# Antibody substitutions at an SH3 domain surface

An asparagine that hydrogen-bonded to the backbone of the antibody's CDR-L3 loop marked the binding site on the SH3 domain of human peripheral-type benzodiazepine receptor-associated protein 1. Aromatic, aliphatic and acidic residues made up much of the surrounding surface.

Target sequence: LPVRIFVALFDYDPVSMSPNPDAGEEELPFREGQILKVFGDKDADGFYQGEGGGRTGYIPCNMVAEVAV

Starting antibody Fv: VH: QVQLQQSGPRLVRPSQTLSLTCAISGDSVSNTSVAWSWIRQSPSRGLEWLGRTYFHIVLVNDYAVSVKSRITVNPDTSRNQFTLQLNSVTPEDTALYYCARERRYSPSSPFYAFDYWGQGTLVTVSS VL: QSALTQPASVSGSPGQSITISCTGTSSDVRRFSGVNWYQQHPDKAPKVLLYEVSKRASGVSSRFSGSKSGNTASLTISGLQAEDQADYHCSSSSYSIPLVFGGGTKLTVL

Co-folded model of the target and the binder:
């Protein structure tokens, strides 16, 4: 899958913020301004798969923006 | 206080580009606490969000899937305005077009509401 | 086709209460967040009434209230007045789902 570079637009703590019951295990936490690697395109639920801070997980698309290289 | 004034042609031929401008007074297009959107309305589809532009960490542009291959929304900081360009229009693009400001109600949330709207521009696409 | 379902029309008499529903098409209620309501009089731009389900925008009468249960949000107008006759639109968004509008509801005050 192609690697794309994104920036976090907001702090995201899936444990406290996500309505998904498995969010703490599956969704990636991040901080505003953090650079994230995204793999491929978002899924039908609006999540990317990506990596940040040595950790992988699902990233909600409305919390991030792609950065032009 | 905030006012959005729209301008642009009201008749566009099929296959051409629809271009509209939204001039802002009482706020700045570079205001990092808000976003700037285009929305259209037709009897058959109701209200339809098209896209937005805003400055937050980087310049962000988000476009609705239905138009993302044809739409560009650009801020113009020198004139304090933002524009809509919709390429390759068809009669299905005939609608009343609005610009609007989106206000976030939490700094950590993408949840927005449209608190100021332009006056609307009825654009007809026909030959 | 709208991702949010609203009744096409609702009617009521002055002084009555009416409710307008807004239902998401997904069974996953977690995708149905950030519900806003807009009022639109003929030939006018929409005006925000409620945001985040139940919070009233500045200057909006307490006769307008909102709630959400499961995948359905509701706008309730109490003490119906002639000037409430208008179109009403809901919108919804979430962390991962883009902003969408309902199809709109025409309220007639009889």
């Amino acid at each position: 899958l192609p690697v794309r570079i994104f920036v976090a637009l907001f702090d995201y703590d899936p444990v406290s913020m996500s309505p998904n019951p498995d969010a703490g295990e599956e969704e990636l936490p991040f901080r505003e301004g953090q650079i994230l690697k995204v793999f491929g395109d978002k899924d039908a639920d609006g999540f990317y798969q990506g990596e940040g801070g040595g950790r992988t997980g699902y990233i909600p698309c409305n919390m991030v923006a792609e950065v032009a290289v | 206080q905030v006012q959005l004034q729209q301008s642009g042609p009201r008749l566009v031929r099929p296959s051409q580009t629809l271009s509209l401008t939204c001039a802002i007074s009482g706020d700045s297009v570079s205001n990092t606490s808000v976003a700037w959107s285009w929305i259209r309305q037709s009897p058959s589809r109701g209200l339809e969000w098209l896209g937005r532009t805003y400055f937050h960490i980087v310049l962000v542009n988000d476009y609705a899937v239905s138009v993302k291959s044809r739409i560009t929304v650009n801020p113009d900081t020198s004139r304090n305005q933002f524009t809509l360009q919709l390429n390759s229009v068809t009669p299905e693009d005939t609608a009343l077009y609005y610009c609007a400001r989106e206000r976030r109600y939490s700094p950590s949330s993408p949840f927005y509401a449209f608190d100021y709207w332009g006056q609307g521009t009825l654009v007809t696409v026909s030959s | 086709q709208s991702a949010l379902t609203q009744p096409a029309s609702v009617s009521g008499s002055p002084g009555q209460s009416i409710t307008i529903s807004c239902t998401g098409t997904s069974s996953d209620v977690r995708r149905f967040s950030g519900v806003n309501w807009y009022q639109q009089h003929p030939d006018k731009a929409p005006k925000v009434l409620l945001y985040e389900v139940s919070k009233r925008a500045s200057g909006v009468s307490s006769r307008f209230s909102g709630s959400k249960s499961g995948n359905t949000a509701s706008l309730t107008i109490s003490g119906l007045q002639a000037e409430d006759q208008a179109d009403y639109h809901c919108s919804s968004s979430s962390y991962s789902i883009p902003l969408v509008f309902g199809g709109g509801t025409k309220l007639t005050v009889l």

Target residues, such as that asparagine, N62, carry no prefix. The antibody's heavy and light chains are marked H: and L:, each numbered sequentially. All structures and binding effects were model predictions, and experiments might show otherwise. Each variant was compared with the parent sequence, the best design up to that point.

## 1. Positions H:54, H:56 and L:95

The first variant combined Y to L at position H:54, H to W at H:56 and Y to S at L:95. H:Y54 grazed L9, while H:H56 lay against L9 and F10 and hydrogen-bonded to the L9 backbone. L:Y95 nestled among Y12, M17, P19, P60 and M63, its backbone bonded to N62.

Computed binding went down sharply, and no reliable complex emerged. Losing the broad tyrosine contact was a plausible cause, although it was not isolated.

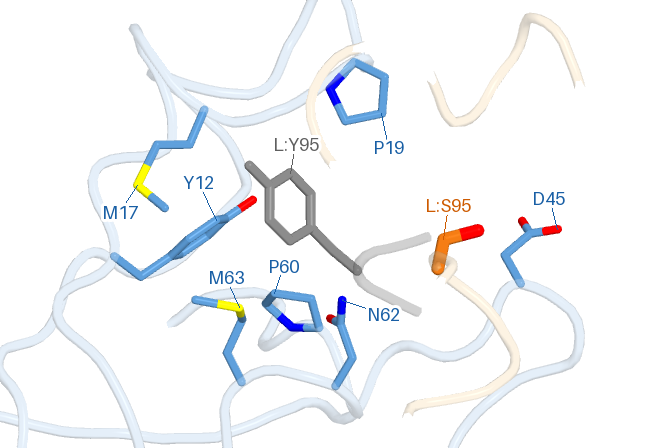
Y to S at L:95, with the old side chain gray, the new one orange and target residues, including Y12, P60 and M63, blue. Only one of the repeated predictions is pictured each time, with dashes for its possible hydrogen bonds; the discussion ignores those that don't recur across predictions.

## 2. Positions H:56 and H:58

CDR-H2 received H to K at position H:56, beside L9 and F10, and V to I at H:58, which rested on V7.

The variant scored level with the parent sequence and was not kept. Both positions held their contacts, and the lysine added a salt bridge to E32. Losses elsewhere, including the hydrogen bond from L:R30 to N20, may have offset it.

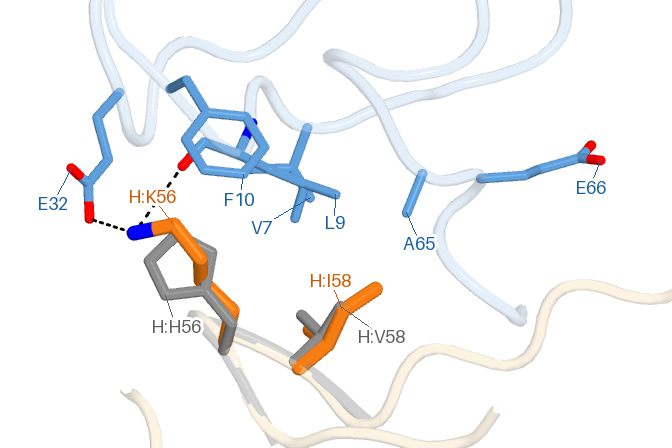
H to K at H:56 and V to I at H:58, with V7, L9, F10 and E32.

## 3. Positions H:58 and L:96

V to I at position H:58, over V7, was paired with S to V at L:96. The serine had touched G46, F47 and P60 and hydrogen-bonded to the D45 backbone.

Computed binding hardly moved, so the parent sequence stayed. Valine preserved the packing without the hydrogen bond, perhaps an even trade of polar for nonpolar contact.

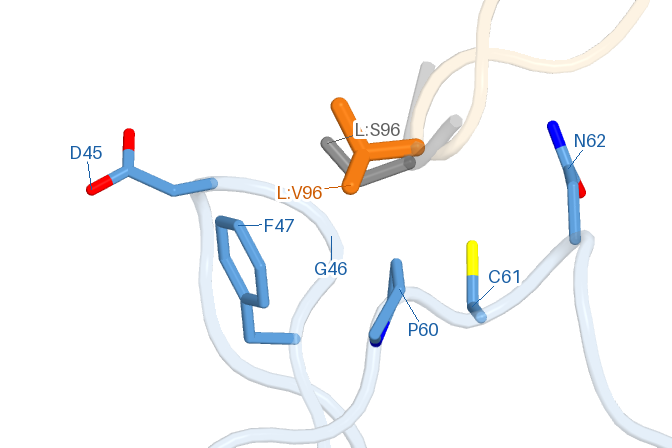
S to V at L:96, with D45, G46, F47 and P60.

## 4. Positions H:56, H:58 and H:112

H to K at position H:56 and V to I at H:58, facing V7, L9 and F10, were joined by Y to F at H:112, which had no stable target contact.

By the model, this variant was about as likely to bind as the parent sequence, and it was set aside. The E32 salt bridge formed again, and H:F112 stayed off the target. Lost packing on M63 and P19 may have cancelled any gain.

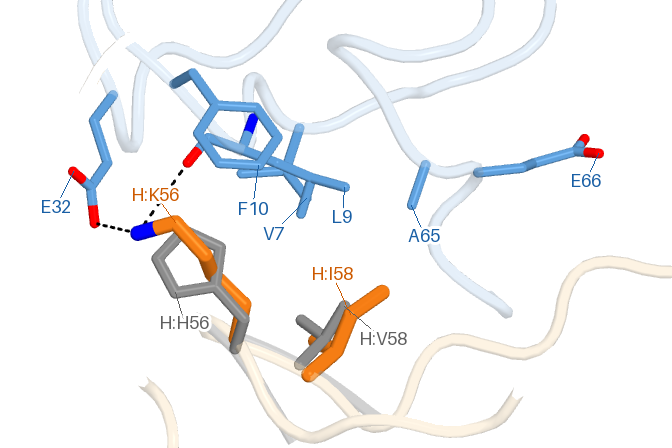
H to K at H:56 and V to I at H:58, near V7, L9, F10 and E32.

## 5. Positions H:109, L:30 and L:96

The substitutions were S to R at position H:109, R to V at L:30 and S to Y at L:96. H:S109 had brushed F10, L:R30 had engaged P19 and N20, and L:S96 had contacted D45, G46, F47 and P60.

The combination was predicted to diminish binding and was dropped. H:R109 still only brushed F10, and L:V30 made no lasting contact. L:Y96 reached P19 while its neighbour L:Y95 lost Y12, suggesting that the added ring crowded the loop.

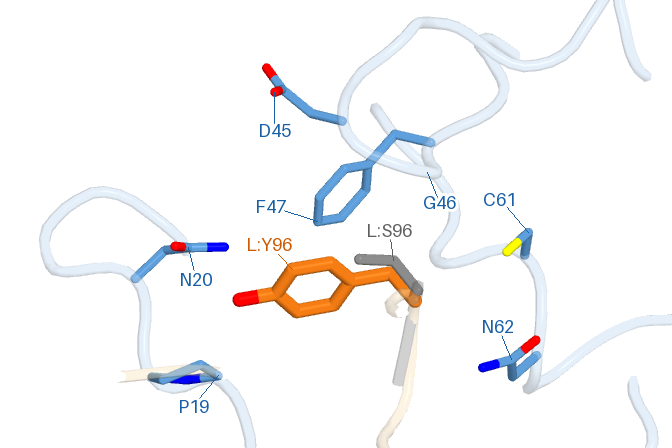
S to Y at L:96, with P19, D45, G46 and F47.

## 6. Positions H:114 and L:96

F to L at position H:114, a CDR-H3 residue off the interface, accompanied S to V at L:96, next to D45, G46, F47 and P60.

Computed binding went up, and this variant became the parent sequence. L:V96 covered G46, F47 and P60, while H:L114 remained out of contact. Because the valine had brought no gain in variant 3, an indirect effect of the leucine on the loop seemed possible.

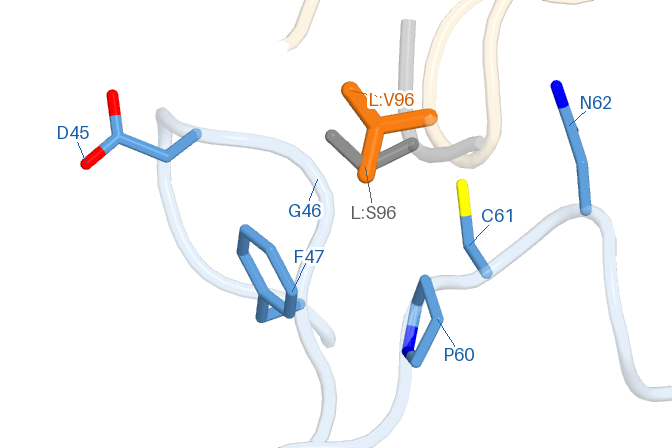
S to V at L:96, beside G46, F47 and P60.

## 7. Positions H:56, H:107 and L:95

This variant carried H to I at position H:56, P to S at H:107 and Y to F at L:95. The histidine had contacted L9 and F10, the proline had skimmed F10, and the tyrosine had occupied the patch around Y12 and P60.

It scored far below the parent sequence, and the model could not place it with confidence. Loss of the tyrosine hydroxyl, the proline's rigidity or the polar group at H:56 could each have contributed.

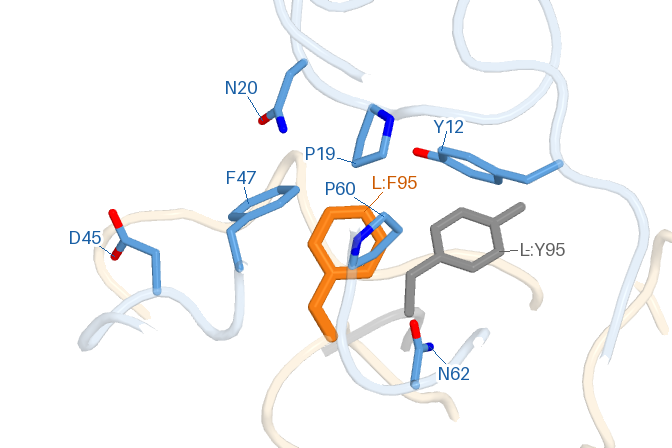
Y to F at L:95, with Y12, P19, P60 and N62.

## 8. Positions H:56, H:58 and L:96

H to R at position H:56 and V to I at H:58 altered the residues over V7, L9 and F10. V to D at L:96 replaced the side chain covering G46, F47 and P60.

Predicted binding was essentially unchanged, and the parent sequence stood. Arginine formed a salt bridge with E32, whereas aspartate only grazed K42, A44, G46 and C61. Gains around CDR-H2 may have balanced the lost nonpolar packing.

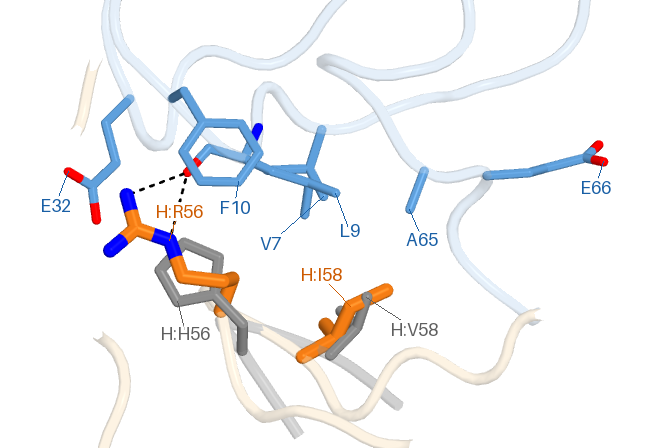
H to R at H:56 and V to I at H:58, with V7, L9, F10 and E32.

## 9. Positions H:58 and L:97

V to I at position H:58, on V7, came with I to N at L:97, whose backbone bonded to N62.

The variant scored about the same as the parent sequence and was not adopted. H:I58 extended to A65. The N62 bond survived, as might be expected of a main-chain interaction.

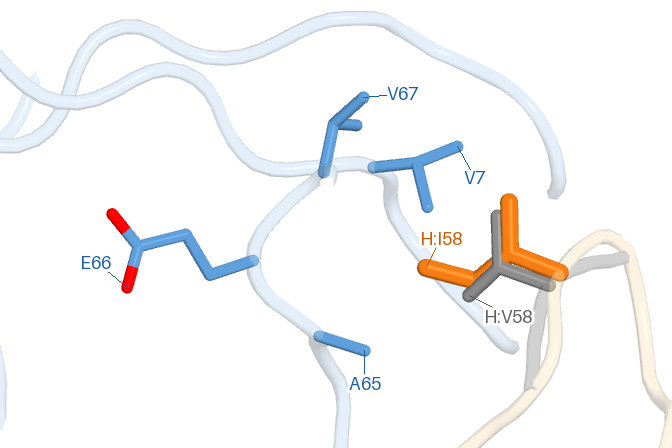
V to I at H:58, with V7, A65, E66 and V67.

## 10. Positions H:107 and L:98

P to L at position H:107 and P to S at L:98 replaced prolines that lightly touched F10 and N62, respectively.

The result was much less likely to bind, by the model, and had no dependable bound arrangement. Such faint contacts did not explain the drop. Proline restricts the backbone, so either residue may have held its loop in shape.

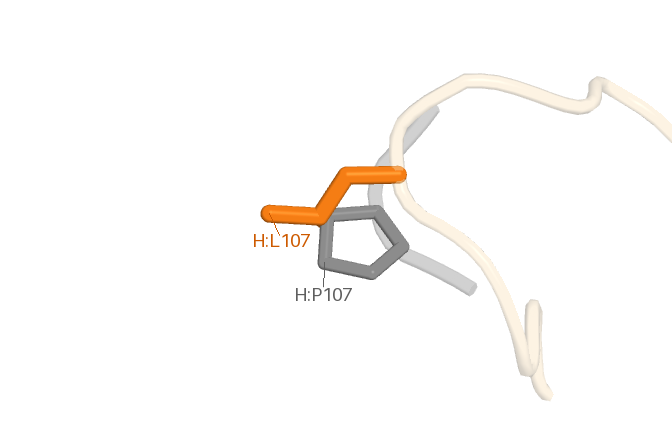
P to L at H:107, with no target residue near enough to draw.

## 11. Positions H:34, H:58 and H:113

The heavy chain received V to N at position H:34, V to I at H:58 and A to Y at H:113. Of the old residues, only H:V58 consistently touched the target, at V7.

This set was predicted to boost binding and was carried forward. H:I58 and H:V60 both gained A65, while H:N34 and H:Y113 stayed off the target. The same A65 contacts had arisen without benefit in variant 9, so indirect effects of the other substitutions may have mattered.

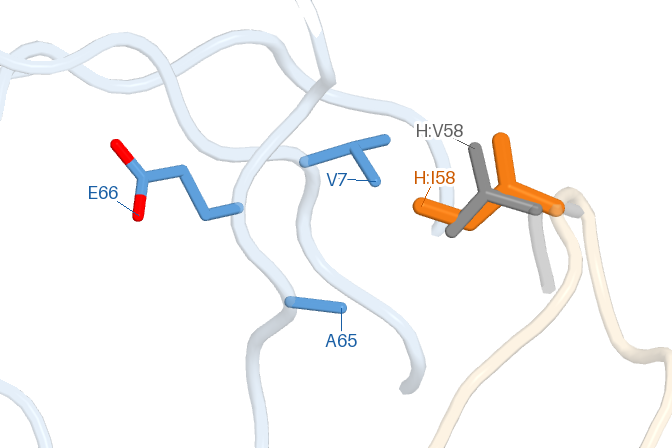
V to I at H:58, near V7, A65 and E66.

## 12. Positions H:56, L:32 and L:53

H to K at position H:56, against L9 and F10, was combined with F to Y at L:32 and V to T at L:53, both lacking stable target contacts.

The variant scored slightly above the parent sequence and replaced it. Lysine added the E32 salt bridge, L:R31 settled against P19, and the new light-chain residues remained out of contact. Earlier lysine variants had been neutral, so the bridge alone could not be credited.

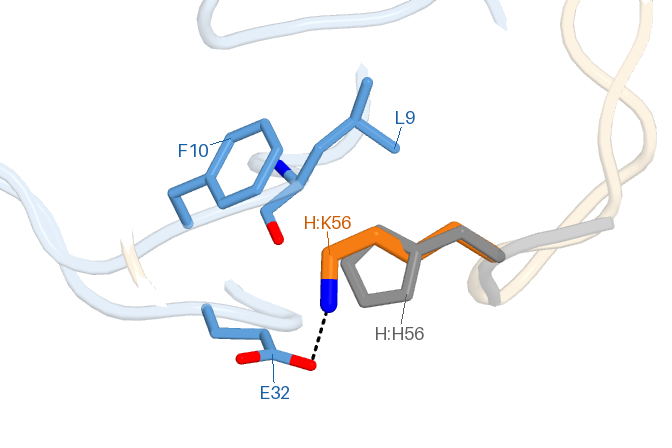
H to K at H:56, with L9, F10 and E32.

## 13. Positions H:60, L:29 and L:95

The substitutions were V to L at position H:60, V to A at L:29 and Y to L at L:95. H:V60 had rested on L9 and A65, L:V29 had grazed N20 and D45, and L:Y95 had spanned Y12, M17, P19, P60 and M63.

Computed binding fell steeply, and the parent sequence was retained. H:L60 kept its contacts and L:A29 engaged N20 and D45, but L:L95 no longer reached M17 or P19, and H:I58 lost V7 and A65. Leucine may have been too small at L:95, too bulky at H:60, or both.

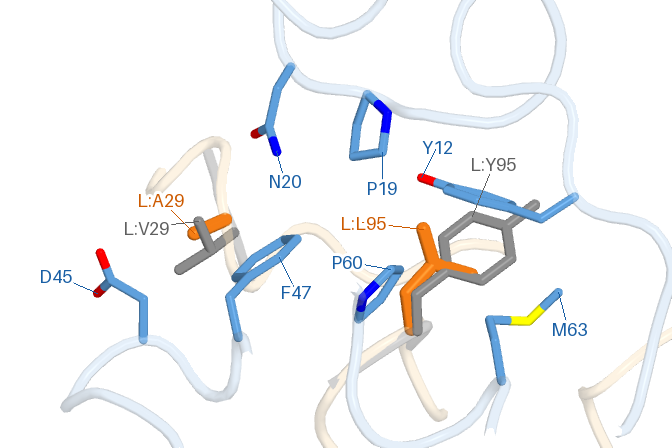
Y to L at L:95 and V to A at L:29, with Y12, P19, N20, D45 and P60.

## 14. Positions H:56 and L:96

K to W at position H:56 replaced the partner of L9, F10 and E32, and V to H at L:96 replaced that of G46, F47 and P60.

The variant was expected to be a weaker binder and was discarded. Tryptophan kept L9 and F10 but lost the salt bridge. Histidine kept the packing and bonded to the D45 backbone, yet L:Y95 lost P19. As in variant 5, a ring at L:96 may have disturbed its neighbour.

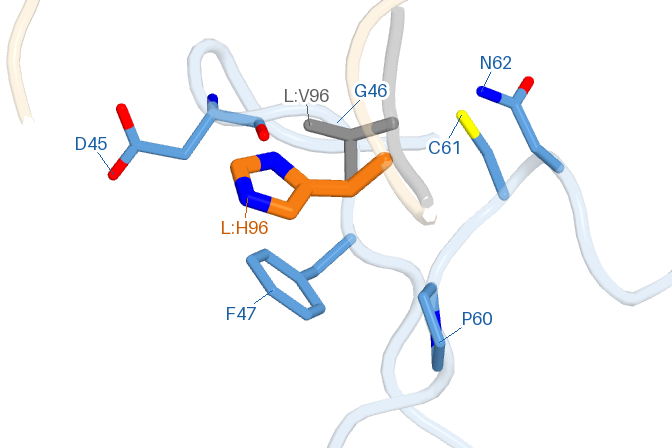
V to H at L:96, with D45, G46, F47 and P60.

## 15. Positions H:57, H:110 and L:94

I to L at position H:57, P to L at H:110 and S to Q at L:94 were made together. H:I57 had touched V7, H:P110 had lain against F10, N62 and M63, and the L:S94 backbone had bonded to N62.

These substitutions were predicted to diminish binding greatly and were not kept. No trustworthy complex was available to show why, though replacing a rigid, well-packed proline was a reasonable suspect.

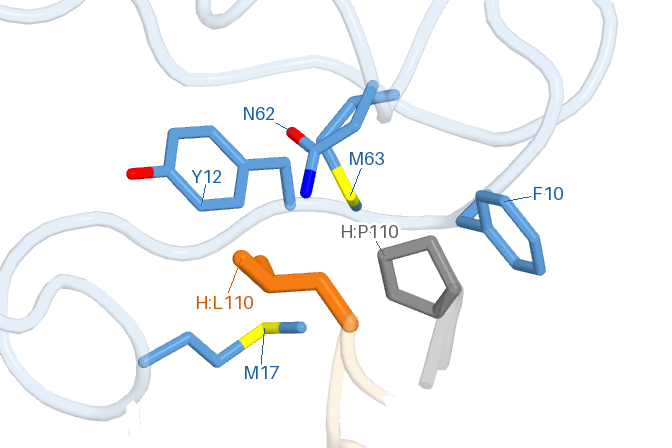
P to L at H:110, with F10, Y12, M17, N62 and M63.

## The resulting design and the target's preferences

Variant 12 was the best overall and was expected to be a far stronger binder than the starting antibody. It had accumulated H:N34, H:K56, H:I58, H:Y113, H:L114, L:Y32, L:T53 and L:V96.

Final sequence: VH: QVQLQQSGPRLVRPSQTLSLTCAISGDSVSNTSNAWSWIRQSPSRGLEWLGRTYFKIILVNDYAVSVKSRITVNPDTSRNQFTLQLNSVTPEDTALYYCARERRYSPSSPFYYLDYWGQGTLVTVSS VL: QSALTQPASVSGSPGQSITISCTGTSSDVRRYSGVNWYQQHPDKAPKVLLYETSKRASGVSSRFSGSKSGNTASLTISGLQAEDQADYHCSSSSYVIPLVFGGGTKLTVL

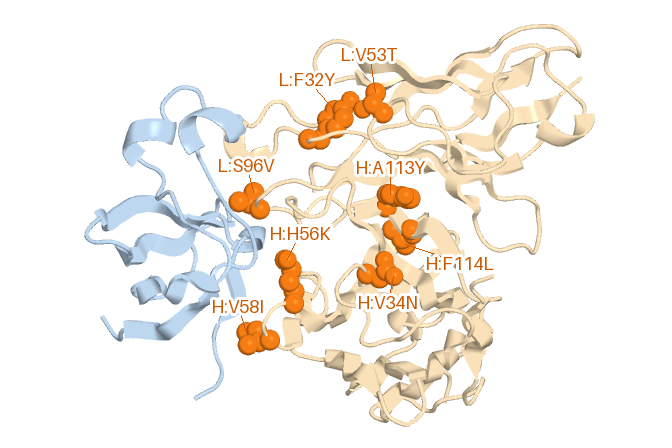
The final complex, with the target pale blue, the antibody pale orange and side chains that differ from the start as orange spheres.

The predictions favored tyrosine at L:95 across Y12, M17, P19, P60 and M63, with the CDR-L3 backbone bonded to N62 and a compact residue such as valine at L:96. On the heavy chain, they favored proline at H:110 against F10, N62 and M63, and branched aliphatic residues at H:57, H:58 and H:60 over V7, L9 and A65. H:56 accommodated histidine, lysine or arginine, the latter two reaching E32. Every improvement also included substitutions outside the interface, so supporting positions deserved attention too.

The predictions disfavored variants that replaced L:Y95, put a ring at L:96, placed tryptophan or isoleucine at H:56, or removed prolines at H:107, H:110 or L:98. Each of these changes came with others, so its individual cost remained an inference.